# Side-chain changes in a minibinder against an actinomycete HPt domain

The binder covers a helical surface of an HPt domain-containing protein from Actinomycetes. Exposed leucine, valine, phenylalanine and methionine side chains lie there among small residues, with arginines and acidic groups nearby. The binder has 89 residues and meets this surface with its first, second and fourth helices.

Target sequence: MTDNHRPERSGPSGRVCPSVLWALADQVGEGEAAAFMDRFIGLWPQRCHRLHRAVNQHDAEAGLDAALSLSTAASMVGASSLGALASRLHEGISSASTPGAWRDVVAMLDELDQLGNETISDIDRLRRSLMSADEKGHG

Starting binder sequence: MDYTESILRIFLRKAKKEDNEQLYELAFNYAFDLASDVDEEEYREKYKDMEELYEILKEKFGKRLDKFQRYKMRILARKLERLKKEYGR

This is the structural model for those sequences.
Amino acid sequence: MTDNHRPERSGPSGRVCPSVLWALADQVGEGEAAAFMDRFIGLWPQRCHRLHRAVNQHDAEAGLDAALSLSTAASMVGASSLGALASRLHEGISSASTPGAWRDVVAMLDELDQLGNETISDIDRLRRSLMSADEKGHG
Amino acid sequence: MDYTESILRIFLRKAKKEDNEQLYELAFNYAFDLASDVDEEEYREKYKDMEELYEILKEKFGKRLDKFQRYKMRILARKLERLKKEYGR
């Protein structure tokens, strides 16, 4: 029963796990953790565009690379749901050998857009919460 | 130096100093992601750190990596080769 030692400020629980970010901050410092969050937020449009492009063009090599990169980046910021979706995209692309299989992969792109946008909103809120809860006092 | 500008270097330095497997994993994940999205300037700044990390992980963890980790290591190696071919002069 040792759950909740730090505040979690995401929307519905499960999309982003704040404890991943807090553990990172304990390891490398809060500024570095915030830089991870900023990098993730800033790169999201490009990552999303790369996946859309690869999937719509049936470009397996580009799609596998983009999906694995997204899954890896999501894990670093605790974005569990987005990471799981990226892994499913990777699996789908890896198996896509027919137009029907590609159609199934294309169908995941709408979910990617919605979940990704919600995830970056959650991470932005957690970043602000981290900065304000830690009163580095800066005065 | 620039602790705030070179996150990879911070992770790598701390991982080596503490012999901390979690920090090596973070460094790897960061390098893996970085290698997909590196322009020429970042290549010149960071390629050697990514290459060093790859070699350390191969030597230090090689036989202990699971199947998925070995797959990602192969992909990172391919990304590094591509970067060197594209920007190495």

All structures and effects on binding described here are computational predictions, with no laboratory measurement behind them. Each mutant is made from the current lead, initially the starting binder, and is compared with it. Changes always refer to binder positions.

## Helices 2 and 4 around target Leu68 and Ser69

I75L ranks about level with the starting binder and is not kept. Binder position 75, in helix 4, only grazes target Leu68 as either isoleucine or leucine, so moving the branch point of the side chain probably matters little. Binder Leu26 loses its contact with target Leu24 at no evident cost.

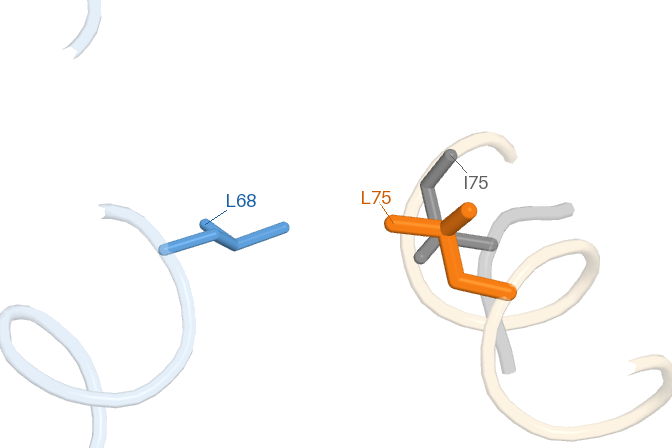
The I75L change beside target Leu68, with the old side chain in gray, the new one in orange and target residues in blue. The close-ups each come from a single predicted structure, whose polar contacts are dashed; the discussion ignores those that don't recur across predictions.

F32Y/D33V is predicted to boost binding greatly and becomes the current lead. In helix 2, binder Phe32 rests on target Leu68 and Thr72; tyrosine keeps both contacts, adds Ser69 and hydrogen-bonds to Asp65. Binder Asp33 forms salt bridges with target Arg39 and Arg47 and a hydrogen bond with Ser69, whereas valine lies against Thr72 and Ala73.

One turn along, binder Asp37 takes over the links to target Arg47 and Ser69, and binder Ser36 bonds to target Arg50, although the salt bridge from binder Lys79 to target Asp65 is lost. The pair plausibly adds nonpolar packing while a neighbor satisfies the polar groups, but neither change can be credited alone.

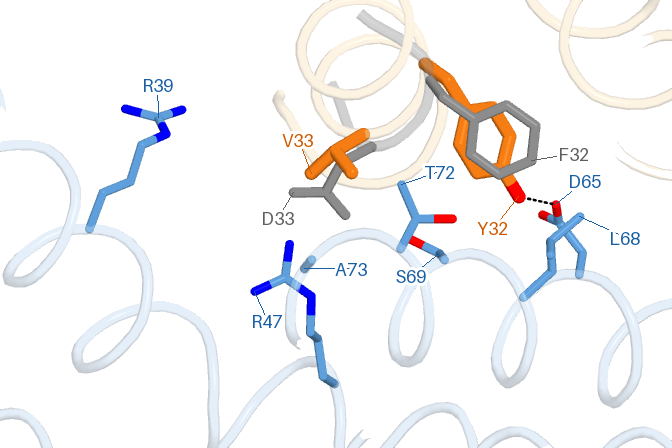
The F32Y/D33V changes with target Arg39, Arg47, Asp65, Leu68, Ser69, Thr72 and Ala73.

With S36L, the design ranks lower. Binder Ser36, in helix 2, hydrogen-bonds to target Arg50, while leucine only brushes Arg50, Asp65 and Ser69. The bond from binder Tyr32 to target Asp65 also disappears. A bulky nonpolar group seems poorly suited to this polar spot.

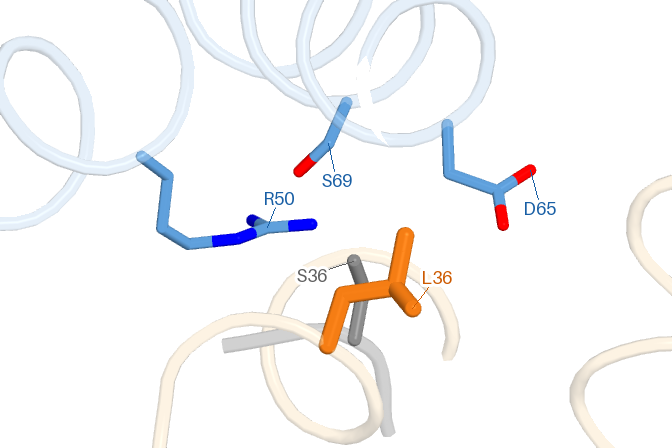
The S36L change with target Arg50, Asp65 and Ser69.

## Helices 1 and 2 across the hydrophobic patch

I7E/Y32F is predicted to diminish binding. In helix 1, binder Ile7 packs against target Phe36, but glutamate makes only glancing contact with Glu32, Ala35 and Arg39. Phenylalanine at binder position 32 retains target Leu68 and Thr72 but has no hydroxyl for Asp65, which pairs with binder Lys79 again. Either the charge placed near an aromatic surface or the missing hydroxyl could be responsible.

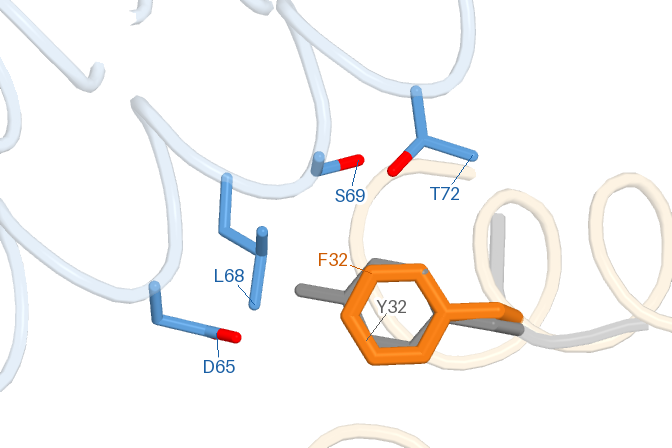
The Y32F change with target Asp65, Leu68, Ser69 and Thr72.

The K14E/Y32N mutant ranks far worse than the current lead. Binder Lys14, in helix 1, lies along target Gln27 and hydrogen-bonds to its backbone; glutamate cannot donate that bond and hardly reaches Gln27 or Val28. Asparagine at binder position 32 keeps none of the tyrosine's contacts. Losing the ring is a likely cost, though its share cannot be separated from that of the charge reversal.

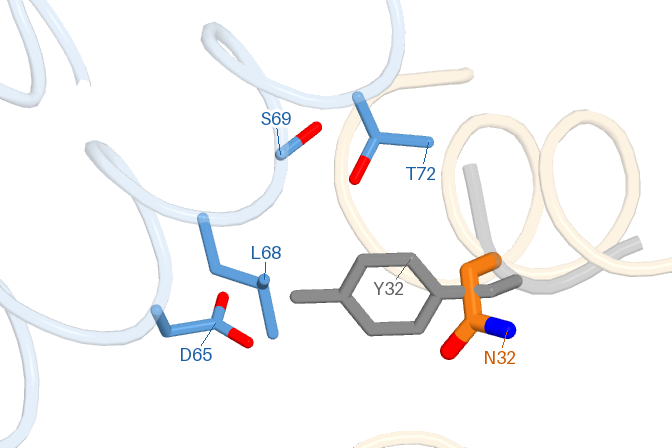
The Y32N change with target Asp65, Leu68, Ser69 and Thr72.

F11L/L26A leaves predicted binding essentially unchanged and is not carried forward. In helix 1, binder Phe11 covers target Leu24 and Val28, and leucine retains only Val28. In helix 2, shortening binder Leu26 to alanine all but removes its contact with target Met76. Neither large side chain appears essential in this background.

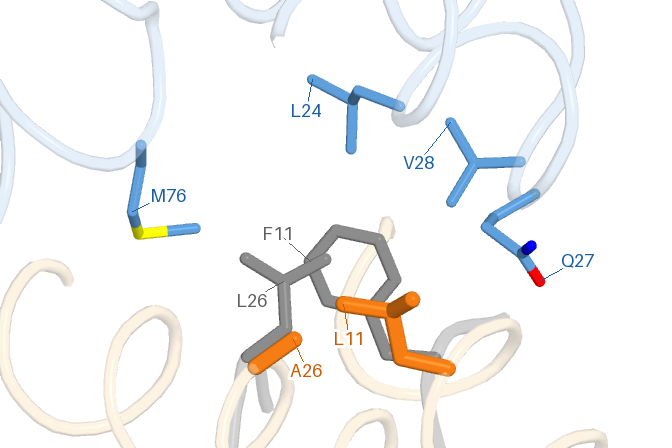
The F11L/L26A changes with target Leu24, Gln27, Val28 and Met76.

For Y30M, the prediction is diminished binding. Binder Tyr30, in helix 2, spans target Phe36 and Met76, while methionine holds only Met76, and binder Leu26 slips off that residue too. A flexible chain may be a poor substitute for a broad ring against the target's phenylalanine.

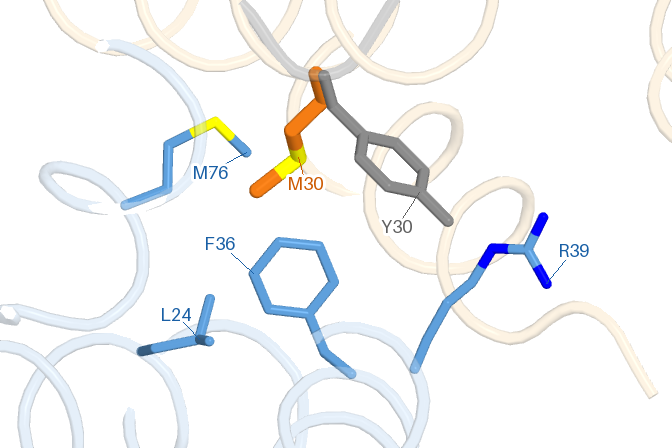
The Y30M change with target Leu24, Phe36, Arg39 and Met76.

## The end of helix 2 and the following loop

S36G ranks much the same as the current lead, which stays in place. Glycine gives up the hydrogen bond from binder Ser36 to target Arg50, so that bond appears dispensable. The lower rank of leucine here is therefore more likely due to its bulk or nonpolar character than to the loss of this bond.

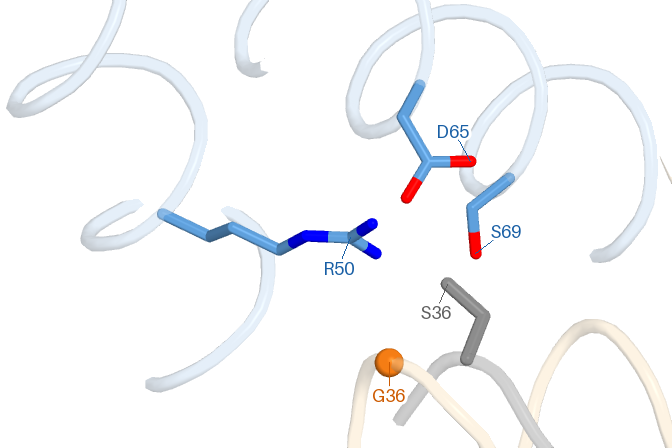
The S36G change with target Arg50, Asp65 and Ser69.

V38T has no appreciable effect on predicted binding and is set aside. Binder Val38 sits in the loop after helix 2, just within reach of target Arg39. Threonine has a similar shape, and its hydroxyl finds no lasting partner on the target.

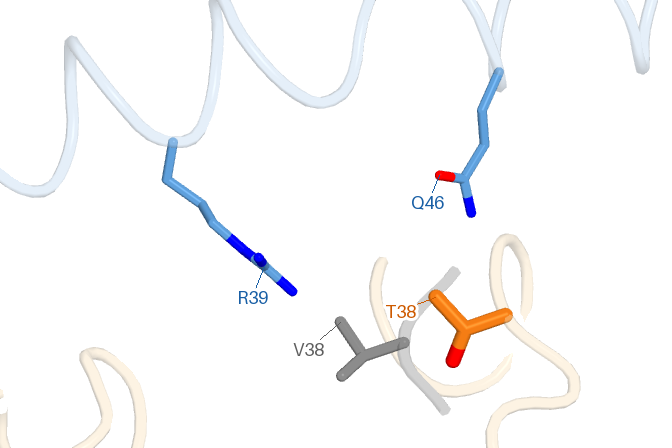
The V38T change with target Arg39 and Gln46.

## The central interface and its surroundings

The N29H/L34I mutant ranks worse. Binder Asn29, in helix 2, sits against target Thr72 and Met76, as does the histidine that replaces it. Further along the helix, isoleucine loses the marginal contact of binder Leu34 with target Arg39. These small differences do not explain the result; a poorer fit of the ring and the lower helix propensity of isoleucine are both possible.

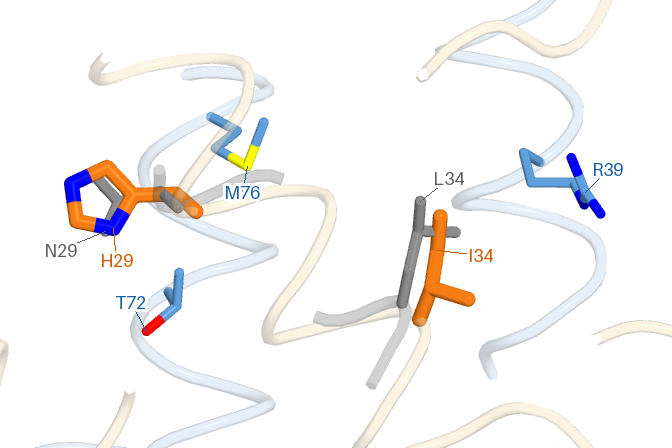
The N29H/L34I changes with target Arg39, Thr72 and Met76.

E55K ranks neither higher nor lower and is not adopted. Binder position 55 lies in helix 3 and makes no persistent target contact with either charge, which is consistent with the neutral outcome.

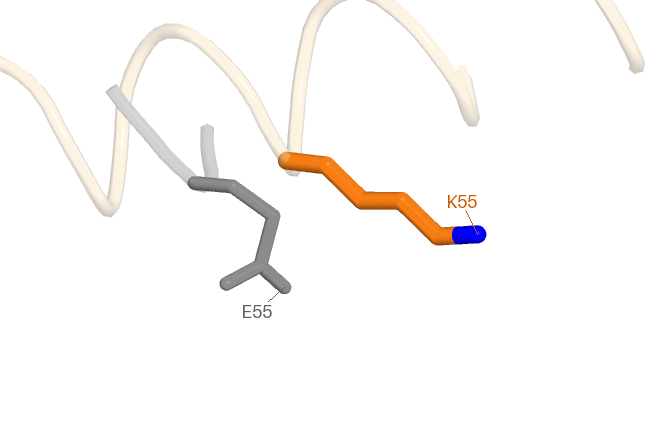
The E55K change, with no target residue close enough to be drawn.

N29L/Y30F is predicted to diminish binding sharply. Leucine at binder position 29 touches target Thr72 and Met76 as asparagine does, and phenylalanine at position 30 keeps Phe36 and Met76 while adding Leu24. Elsewhere on helix 2, however, binder Leu26 leaves target Met76, and binder Tyr32 and Ser36 lose their hydrogen bonds. The more hydrophobic pair may seat the helix differently.

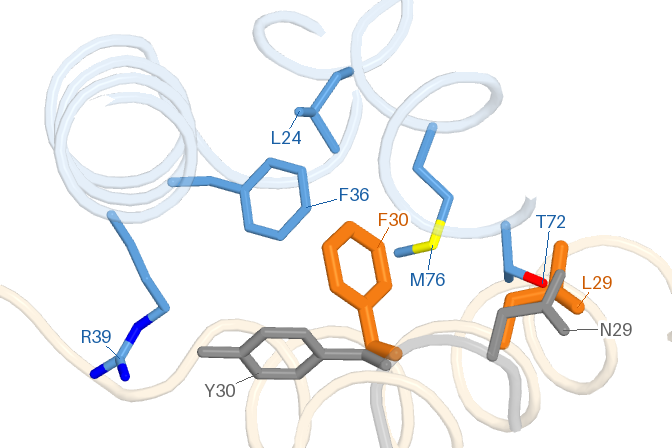
The N29L/Y30F changes with target Leu24, Phe36, Arg39, Thr72 and Met76.

With F11M, the rank holds roughly steady and the current lead is retained. Like leucine before it, methionine at binder position 11 keeps target Val28 and releases Leu24. This site seems to accept nonpolar side chains of several shapes.

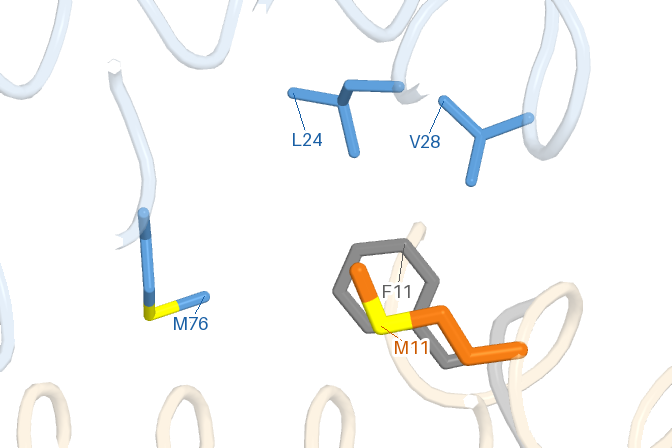
The F11M change with target Leu24, Val28 and Met76.

N29L on its own ranks far lower, so the earlier double mutant needs no contribution from Y30F to account for its fall. Leucine still contacts target Thr72 and Met76, but binder Tyr32 loses its bond to target Asp65 and binder Phe68 comes off target Leu68. Together with the histidine mutant, this suggests that the compact, polar asparagine lets the surrounding residues settle in a way that bulkier side chains do not.

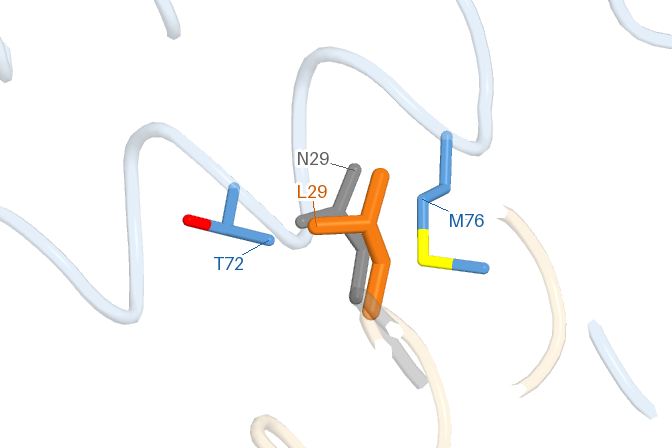
The N29L change with target Thr72 and Met76.

## The flanking helices 1 and 4

I7L/I10Q ranks below the current lead. Leucine at binder position 7 keeps target Phe36 and adds Val28 and Glu32. One turn along helix 1, binder Ile10 lies on target Val28 and Glu32, whereas glutamine holds only Val28. The polar replacement may weaken this packing, but a poorer fit of the leucine cannot be excluded.

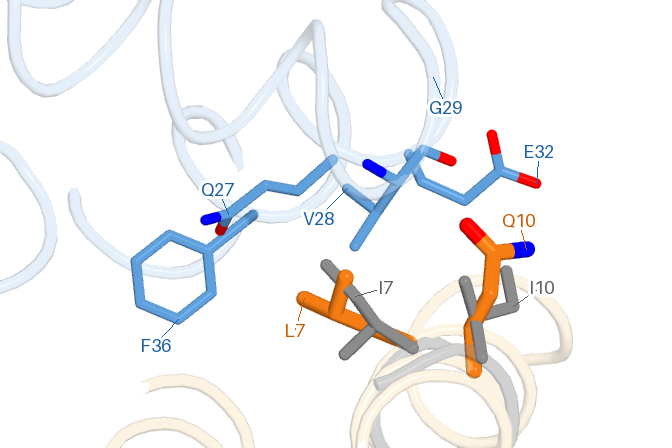
The I7L/I10Q changes with target Gln27, Val28, Glu32 and Phe36.

K72S is predicted to diminish binding substantially. Binder Lys72, in helix 4, lays its long chain across target Leu68 and Thr72 and hydrogen-bonds to the threonine. Serine scarcely reaches Leu68, and the neighboring binder residues Phe68 and Tyr71 lose contacts with target His90 and Asp65, respectively. The lysine probably anchors this helix through both its hydrocarbon length and its polar tip.

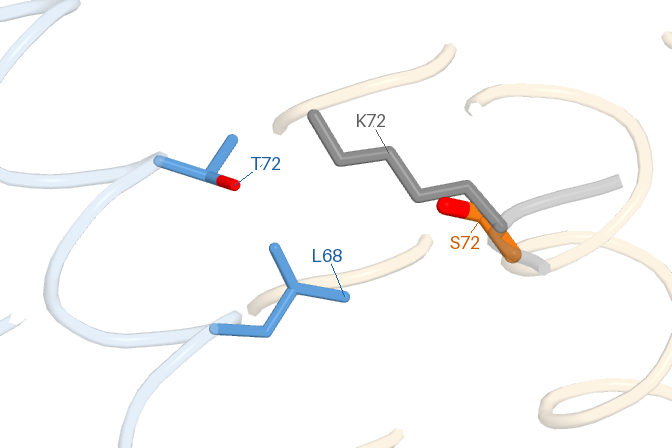
The K72S change with target Leu68 and Thr72.

A15G is predicted to boost binding and gives a new current lead. Binder position 15, in helix 1, has no stable target contact before or after, so the effect is presumably indirect. Binder Lys14 gains a hydrogen bond to target Gln27, binder Leu26 replaces Leu23 against that glutamine, and binder Ile7 reaches target Val28, while binder Phe11 leaves target Leu24. Glycine usually destabilizes helices, but here it may let helix 1 adjust its position.

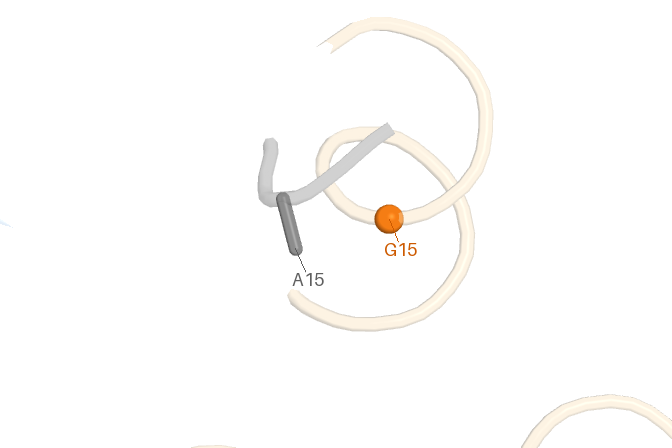
The A15G change, with no target residue close enough to be drawn.

Adding E5A makes the design rank higher, and the change is kept. Binder Glu5, near the start of helix 1, lies at the fringe of target Glu32, and alanine has no steady contact. Binder Tyr3 now settles onto target Gly31, Glu32 and Ala35, while binder Ile7 leaves target Phe36. Removing a repulsion between like charges, helped by alanine's preference for helices, may let this end approach the target.

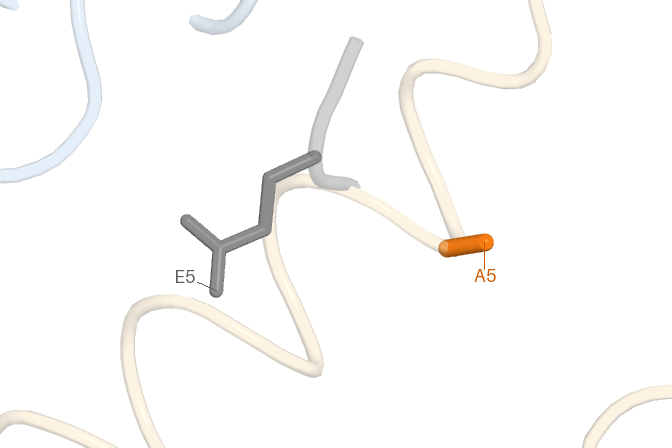
The E5A change, with the old binder laid onto the new pose and no target residue close enough to be drawn.

## The complete interface

The best design carries E5A/A15G/F32Y/D33V. It ranks far better than the starting binder, and its interface is predicted with confidence.

Final binder sequence: MDYTASILRIFLRKGKKEDNEQLYELAFNYAYVLASDVDEEEYREKYKDMEELYEILKEKFGKRLDKFQRYKMRILARKLERLKKEYGR

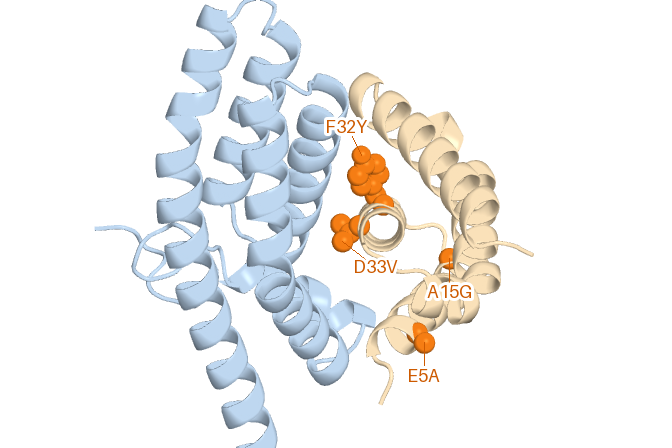
The final complex, with the target in pale blue, the binder in pale orange and the side chains that differ from the start as orange spheres.

The predictions favor a binder whose helix 2 carries the center of the interface. That means a compact, polar Asn29 against target Thr72 and Met76, an aromatic residue at position 30 against Phe36 and Met76, and Tyr32 with Val33 over Leu68, Thr72 and Ala73. The hydrogen bond from binder Tyr32 to target Asp65 is absent from the final model, so the ring's packing is its more constant feature. Binder Asp37 and Glu42 pair with target Arg47 and Arg39, and binder Lys79 with target Asp65, although none of these salt bridges is tested directly.

On one flank, the predictions favor the long Lys72 of the binder across target Leu68 and Thr72. On the other, they favor glycine at binder position 15 and alanine in place of the acid at position 5. Ile7, Ile10 and Lys14, facing target Gln27, Val28 and Glu32, are best retained, on evidence from paired changes only. Binder positions 11, 26, 38, 55 and 75 tolerate the replacements tried.

The clearest changes to avoid are leucine at binder positions 29 or 36, methionine at 30 and serine at 72. Extra hydrophobic bulk is no general route to better predicted binding on this surface, where the fit of each side chain appears to matter more.